# Binding a helical face of the Smoothievirus head-to-tail adaptor

This site on the Smoothievirus head-to-tail adaptor mixes aromatic and aliphatic side chains with acids, bases and an exposed loop. A binder must cover the nonpolar surface without stranding polar groups away from water.

Target sequence: MASLYSLFGKTQNQRIQDEDVAQATMLADKLLTNSSKRMRPLESDLTRAELRFEDANAAWILAGKPFKGKVYKELTAATADVMRARDEYGYWNSIHLDHAERRMNLNGYL

Starting minibinder, 92 residues: MKSKEFIDIIKKFLEKFAELLQKYKGNLDEQFKLAKEFKKKLYNALAKKFPDEPEFKELVDEFVIPATIIVYNVDSPDEMKELFDKLIEELE

The predicted pose of the binder on its target:
């Protein structure tokens, strides 16, 4: 004799779990979309900062590697800019990877 | 004018920093990560040692950034030493 509680509990638990996973999947997809949108301008900013650094570094070498003057000040500013841009990218990339991991784990329940 | 104690602390920090940066020669991403961590450690050490001199926060970039640039561009130990000596002279 099959237990009525077993049949109802299993069916109700499966339906509740499916709804919870669907809600978590929608949230994870929304979070991935948002973090991707945030990261696009950060990638562009990082590329721009890296090009600035390359130009400033080349100019610094040609100027004889000075530690004062306009060429040196531009190189230090460009270096700080790259460091900031990498920091911002790294922060949001970490968040994006966490969202991606959560989304992949939800595939194991679908 | 910076004190001799301050200059000695900076010299010792830069020697260790240059050694660590050389491990990541050719890898600018890792060198920048190391520079960020080193900047935080140097500022904390200076703020603890000289709590009444808040300008040291702004000066940390004057040492960490050019030290990173030197190690990034220079392979010769002799040229590296000359550039570090030149950097310290300009900051004194």
């Amino acid at each position: 004799m099959a237990s009525l509680y077993s049949l109802f509990g299993k069916t109700q638990n499966q339906r509740i779990q499916d709804e919870d996973v669907a809600q978590a999947t929608m949230l994870a997809d929304k979070l991935l979309t948002n973090s991707s949108k945030r990261m696009r301008p950060l990638e562009s900013d990082l590329t721009r900062a890296e090009l600035r650094f390359e130009d400033a570094n080349a100019a610094w070498i040609l100027a004889g590697k000075p530690f004062k003057g306009k060429v040196y000040k531009e190189l230090t500013a460009a270096t700080a800019d790259v460091m900031r841009a990498r920091d911002e990218y790294g922060y949001w990339n970490s968040i994006h990877l966490d969202h991606a991991e959560r989304r992949m784990n939800l595939n194991g329940y679908l | 004018m910076k004190s001799k104690e301050f200059i000695d602390i900076i010299k010792k920090f830069l020697e260790k920093f240059a050694e660590l940066l050389q491990k990541y020669k050719g890898n600018l991403d890792e060198q920048f990560k190391l520079a960020k961590e080193f900047k935080k450690k140097l500022y904390n050490a200076l703020a603890k040692k000289f709590p009444d001199e808040p300008e040291f926060k702004e000066l940390v970039d004057e040492f960490v950034i050019p030290a990173t640039i030197i190690v990034y561009n220079v392979d010769s130990p002799d040229e590296m030493k000359e550039l570090f000596d030149k950097l310290i002279e300009e900051l004194e």

Every structure and outcome here comes from computer prediction, and none from an assay. Each mutant is built on the incumbent, the best design so far, and compared with it. Substitutions always refer to the binder.

At the start, binder helix 2 faces target F53, M83, R86 and D87. Helix 3 lies against target W60 and the stretch from L75 to A80, and helix 4 covers the target loop around F67.

## Helix 3 and its neighbors

The first mutant combines I65V and Y72A in helix 3 with L87F in helix 4, and is a poorer predicted binder. Binder I65 rests on target T76, T79 and A80, whereas valine only grazes M83. Alanine gives up the tyrosine's contact with target F53, while phenylalanine keeps the leucine's contact with F67. The whole binder shifts, so these local changes are hard to separate.

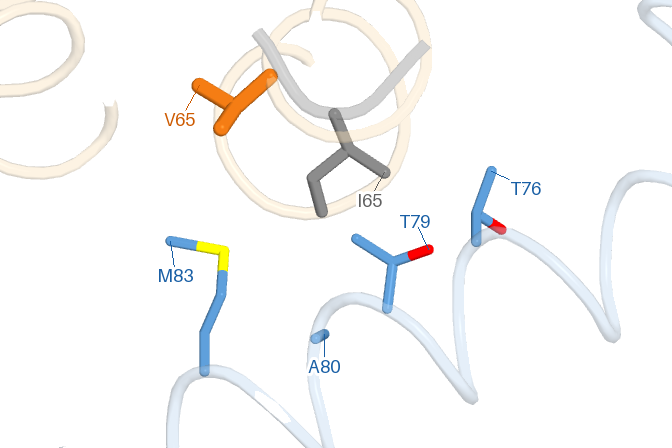
I65V near target T76, T79, A80 and M83, with the old side chain gray, the new one orange and target residues blue. Only one of the repeated predictions is pictured each time, with dashes for its possible hydrogen bonds; the text goes by what most predictions agree on, which may be fewer bonds.

D29R, I65P and E90D together bring a large predicted loss. No reliable pose emerges. Arginine replaces a helix 2 acid paired with target R86, and aspartate shortens a helix 4 side chain touching target F67. Proline, lacking a backbone NH, may also distort helix 3.

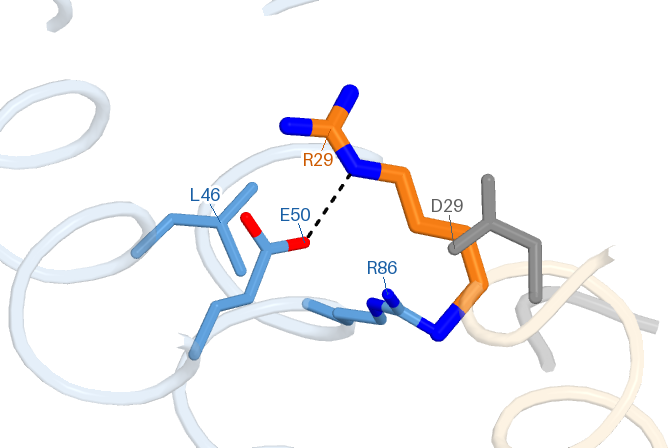
D29R with target L46, E50 and R86.

With L28F, A35V and I69M, the binder is predicted to bind much more weakly. In the incumbent, L28 and A35 on helix 2 lie by target F53 and M83, respectively, and I69 on helix 3 sits against target W60 and L75. Larger or differently shaped side chains may fit poorly, but the mutant's placement is too uncertain to tell.

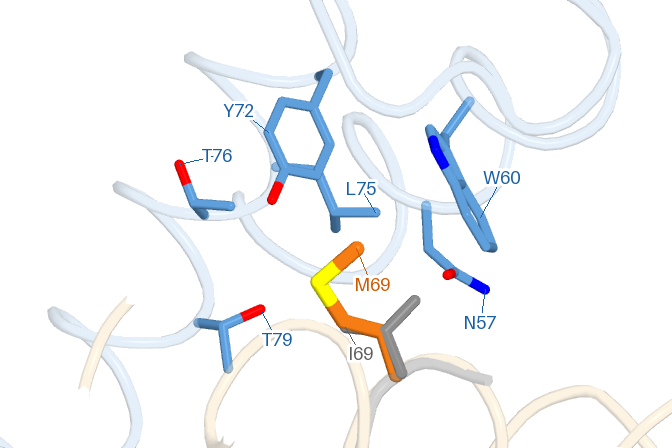
I69M with target W60, L75, T76 and T79.

## Helix 2 and the charged edge

D29S, F32K and L87F leave predicted binding about the same, and the starting design remains the incumbent. Serine loses the salt bridge to target R86, and lysine abandons the phenylalanine's contacts with target T79, V82, M83 and R86. Binder F87 still meets target F67. New contacts from helix 3 to target T76 and T79 may compensate.

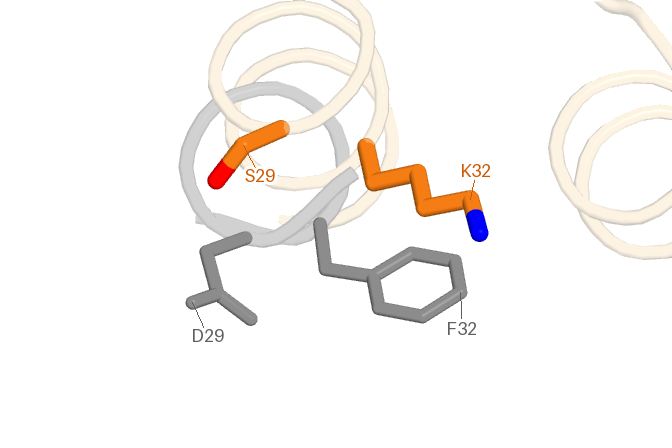
F32K and D29S, with the old binder laid onto the new pose and no target residue close enough to draw.

The mutant carrying L28N, F32Q and T68V is a better predicted binder and becomes the incumbent. Position 28 moves from target F53 to R86. Glutamine at 32 keeps contact with target M83 and adds hydrogen bonds to its backbone and to D87. On helix 3, valine brushes target T79, where threonine had no lasting contact. Amides plausibly suit this charged edge, although no substitution can take sole credit.

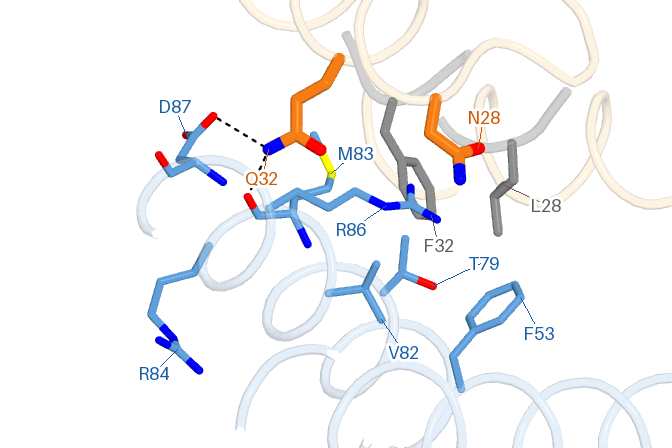
F32Q and L28N with target F53, M83, R86 and D87.

## Contacts across helices 2, 3 and 4

I65E, Y72R and L87S make a far poorer predicted binder. Glutamate keeps target T76 and hydrogen-bonds to target Y72, but leaves T79 and A80. Arginine trades the binder tyrosine's contacts with target F53, E54 and N57 for a place on M83, near the like charge of R86. Serine still touches target F67. Charge may be costly at these helix 3 positions, and binder Q32 also loses its hydrogen bonds.

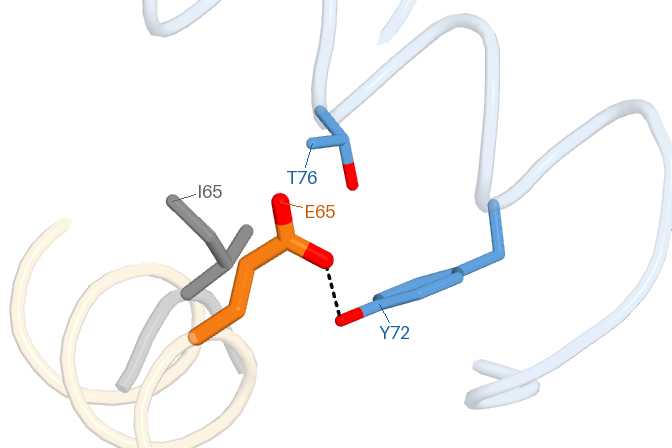
I65E with target Y72 and T76, the old binder laid onto the new pose.

A predicted loss follows from Q32F, K86A and L87Y. Phenylalanine lies on target M83 and R86 but cannot make the glutamine's hydrogen bonds. On helix 4, alanine drops the lysine's hydrogen bonds to the backbone of target G64 and K65, although positions 86 and 87 both still touch F67. The missing polar contacts may contribute.

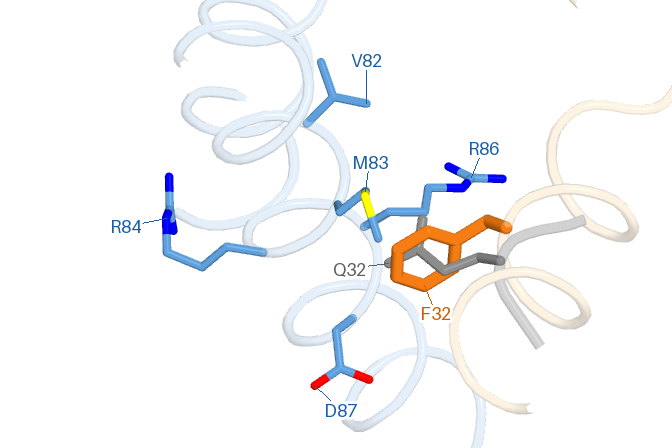
Q32F with target M83, R86 and D87.

Q32A, Y72A and K86G are together predicted to weaken binding greatly. The mutant finds no dependable position on the target. Hydrogen-bonding side chains are stripped from helices 2, 3 and 4 at once, and glycine may loosen helix 4.

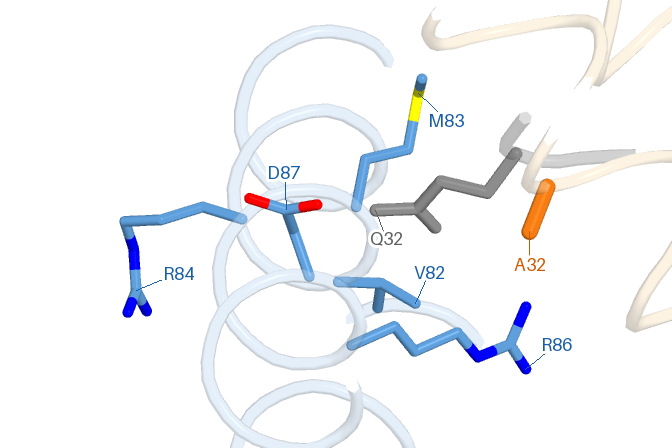
Q32A with target M83, R86 and D87.

## Around the target loop

E79R, L87I and E90D, all in helix 4, give a large predicted loss. Binder E79 has no persistent contact in the incumbent, L87 touches target F67, and E90 reaches target F67 and K68. Charge reversal, branching and shortening could each disturb this helix's fit, but there is no trustworthy pose to inspect.

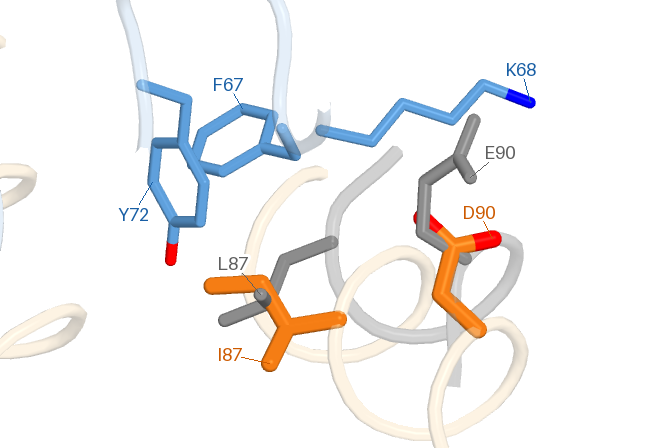
L87I and E90D with target F67, K68 and Y72.

The combination of I70W, N73S and E90D is also a much poorer predicted binder. Its docking is unresolved. On helix 3, tryptophan may crowd target F67, which I70 touches. Serine may be too short to reproduce the asparagine's hydrogen bond to target N57 and contact with W60. Position 90 again loses reach.

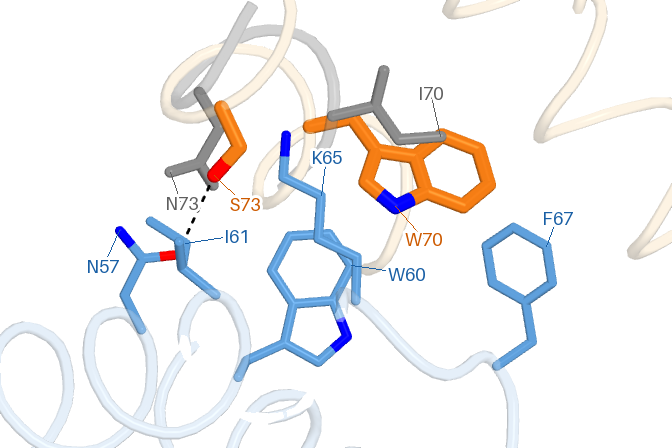
N73S and I70W with target N57, W60 and F67.

## The target helix from T76 to D87

A35R, I65V and L87F yield a predicted gain, and all three are carried forward. Alanine only skims target M83, while arginine lies along it and forms a salt bridge with D87. Valine retains target T76, T79 and A80, and phenylalanine retains F67. Binder N28 now hydrogen-bonds to target D87 as Q32 loses its hydrogen bonds.

Arginine's hydrocarbon stem and charged tip suit a methionine beside an aspartate, making it a plausible but unisolated cause. I65V and L87F also appear in the first mutant, so their effect may depend on the accompanying residues.

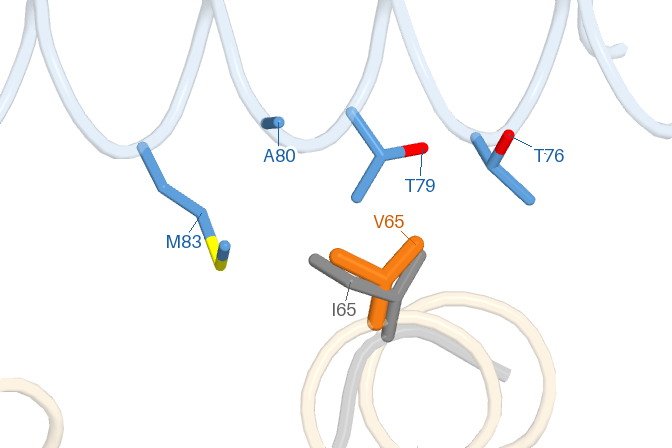
I65V with target T76, T79, A80 and M83.

With D29S, D78P and K86E, predicted binding falls sharply. No convincing complex forms. Neither binder D29 nor D78 holds a steady contact in the incumbent, whereas K86 hydrogen-bonds to the target loop's backbone. Glutamate cannot donate those bonds, but proline may instead do the damage by disrupting helix 4.

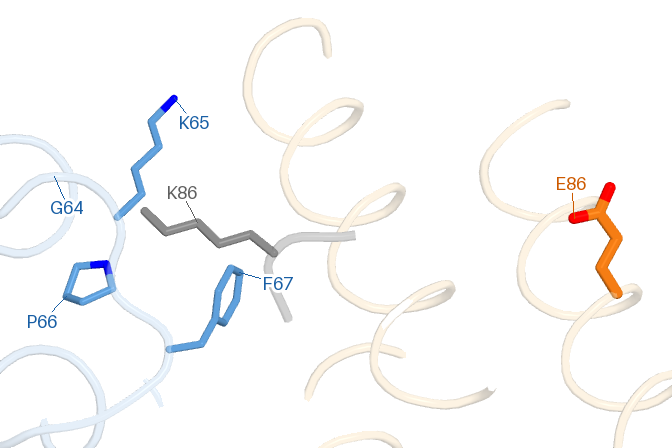
K86E with target G64, K65, P66 and F67, the mutant laid onto the earlier design's pose.

V65D, V68Y and K86Y produce a far poorer predicted binder. Aspartate scarcely reaches target T76 and T79, where valine sat closely. Tyrosine at 68 leaves target T79, keeps M83, reaches F53 and hydrogen-bonds to R86. Tyrosine at 86 keeps target F67 but loses the backbone bonds. Binder R35 also loses its salt bridge, suggesting that the new contacts come at the expense of the overall fit.

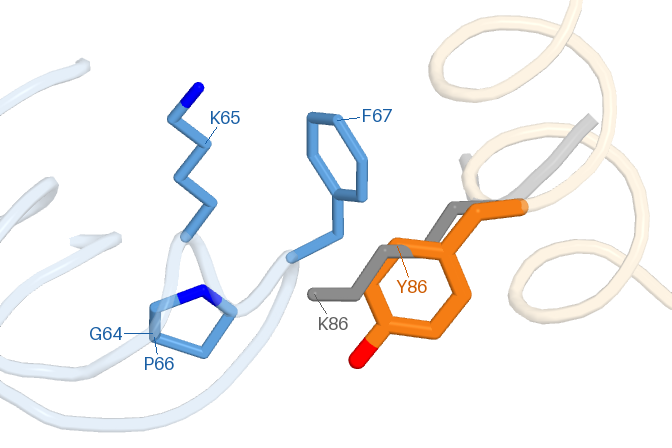
K86Y with target G64, K65, P66 and F67.

## The patch around target F53

The mutant with F50L, E62K and Y72A is predicted to bind more weakly. Positions 50, in a loop, and 62, in helix 3, make no sustained target contact before or after. Alanine at 72 barely reaches target F53 and loses N57 and the hydrogen bond to E54. Helix 2 contacts also slip, for reasons the local changes do not reveal.

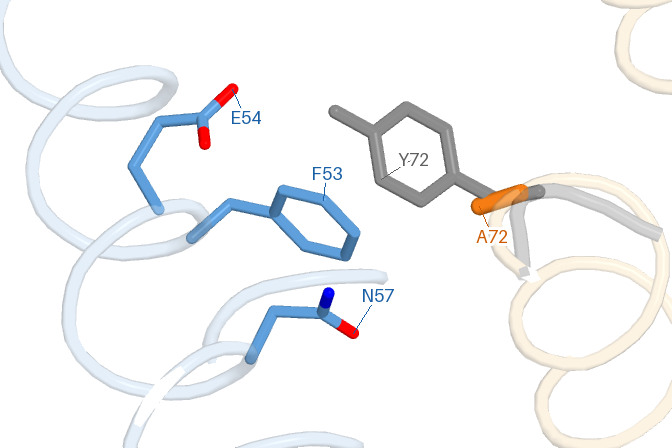
Y72A with target F53, E54 and N57.

I69Q, Y72I and E90M cause a large predicted loss. The binder cannot be placed with confidence. Glutamine puts an amide where isoleucine covered target W60, L75, T76 and T79, which may be costly to bury. Position 72 loses its ring and hydroxyl, and position 90 loses its charge beside target K68.

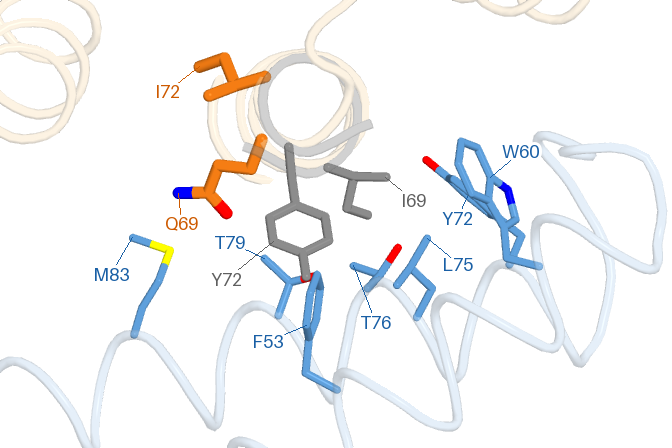
I69Q and Y72I with target F53, W60, L75 and T79.

F13Y, Y72A and K86E make no appreciable difference to predicted binding, so the incumbent stays. Position 13, in helix 1, has no stable target contact with either ring. Alanine again only grazes target F53, and glutamate keeps F67 without the backbone hydrogen bonds. The contacts do not explain this tolerance, but neither binder Y72 nor K86 appears indispensable, and their loss alone is unlikely to explain the earlier declines.

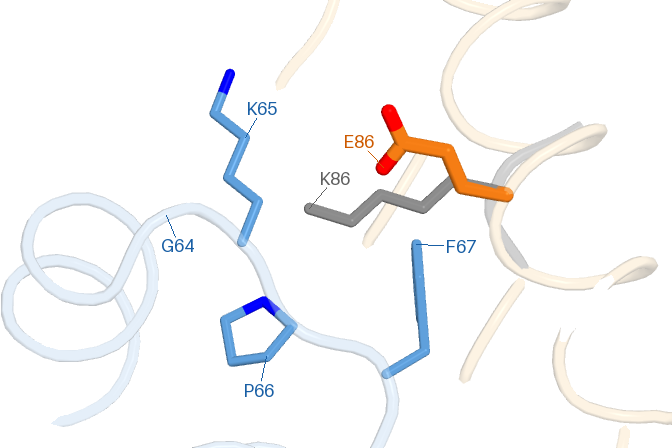
K86E with target G64, K65, P66 and F67.

## What the target asks of a binder

The best design carries L28N, F32Q, A35R, I65V, T68V and L87F. It has a confidently modelled interface and is a far better predicted binder than the start.

Final sequence: MKSKEFIDIIKKFLEKFAELLQKYKGNNDEQQKLRKEFKKKLYNALAKKFPDEPEFKELVDEFVVPAVIIVYNVDSPDEMKELFDKFIEELE

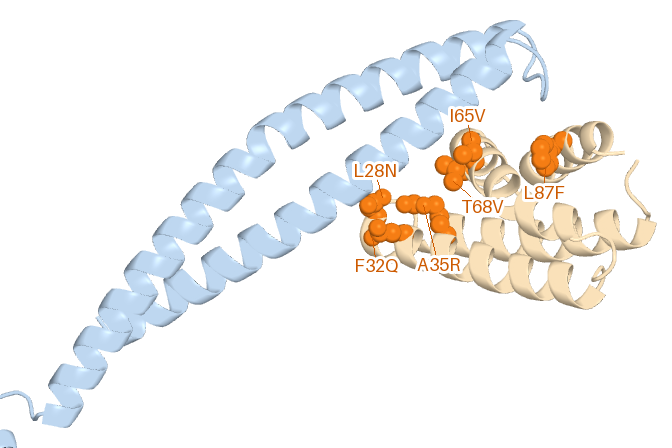
The final complex, with the target pale blue, the binder pale orange and side chains that differ from the start as orange spheres.

The predictions favor a nonpolar center with polar edges, though substitutions made in groups leave individual roles uncertain. On helix 3, compact aliphatic residues at 65, 68 and 69 cover target W60 and the surface from L75 to M83. On helix 2, amides at 28 and 32 and arginine at 35 gather around target D87.

Binder N73 hydrogen-bonds to target N57, while I70, F87 and E90 surround target F67. Every mutant that changes position 69 or 90 is a much poorer predicted binder, so isoleucine and glutamate are the safer choices there. Binder Y72 and K86 supply hydrogen bonds but can be replaced in at least one combination. The predictions argue against acids at 65, proline within the binding helices and removing side chains from all three of those helices at once.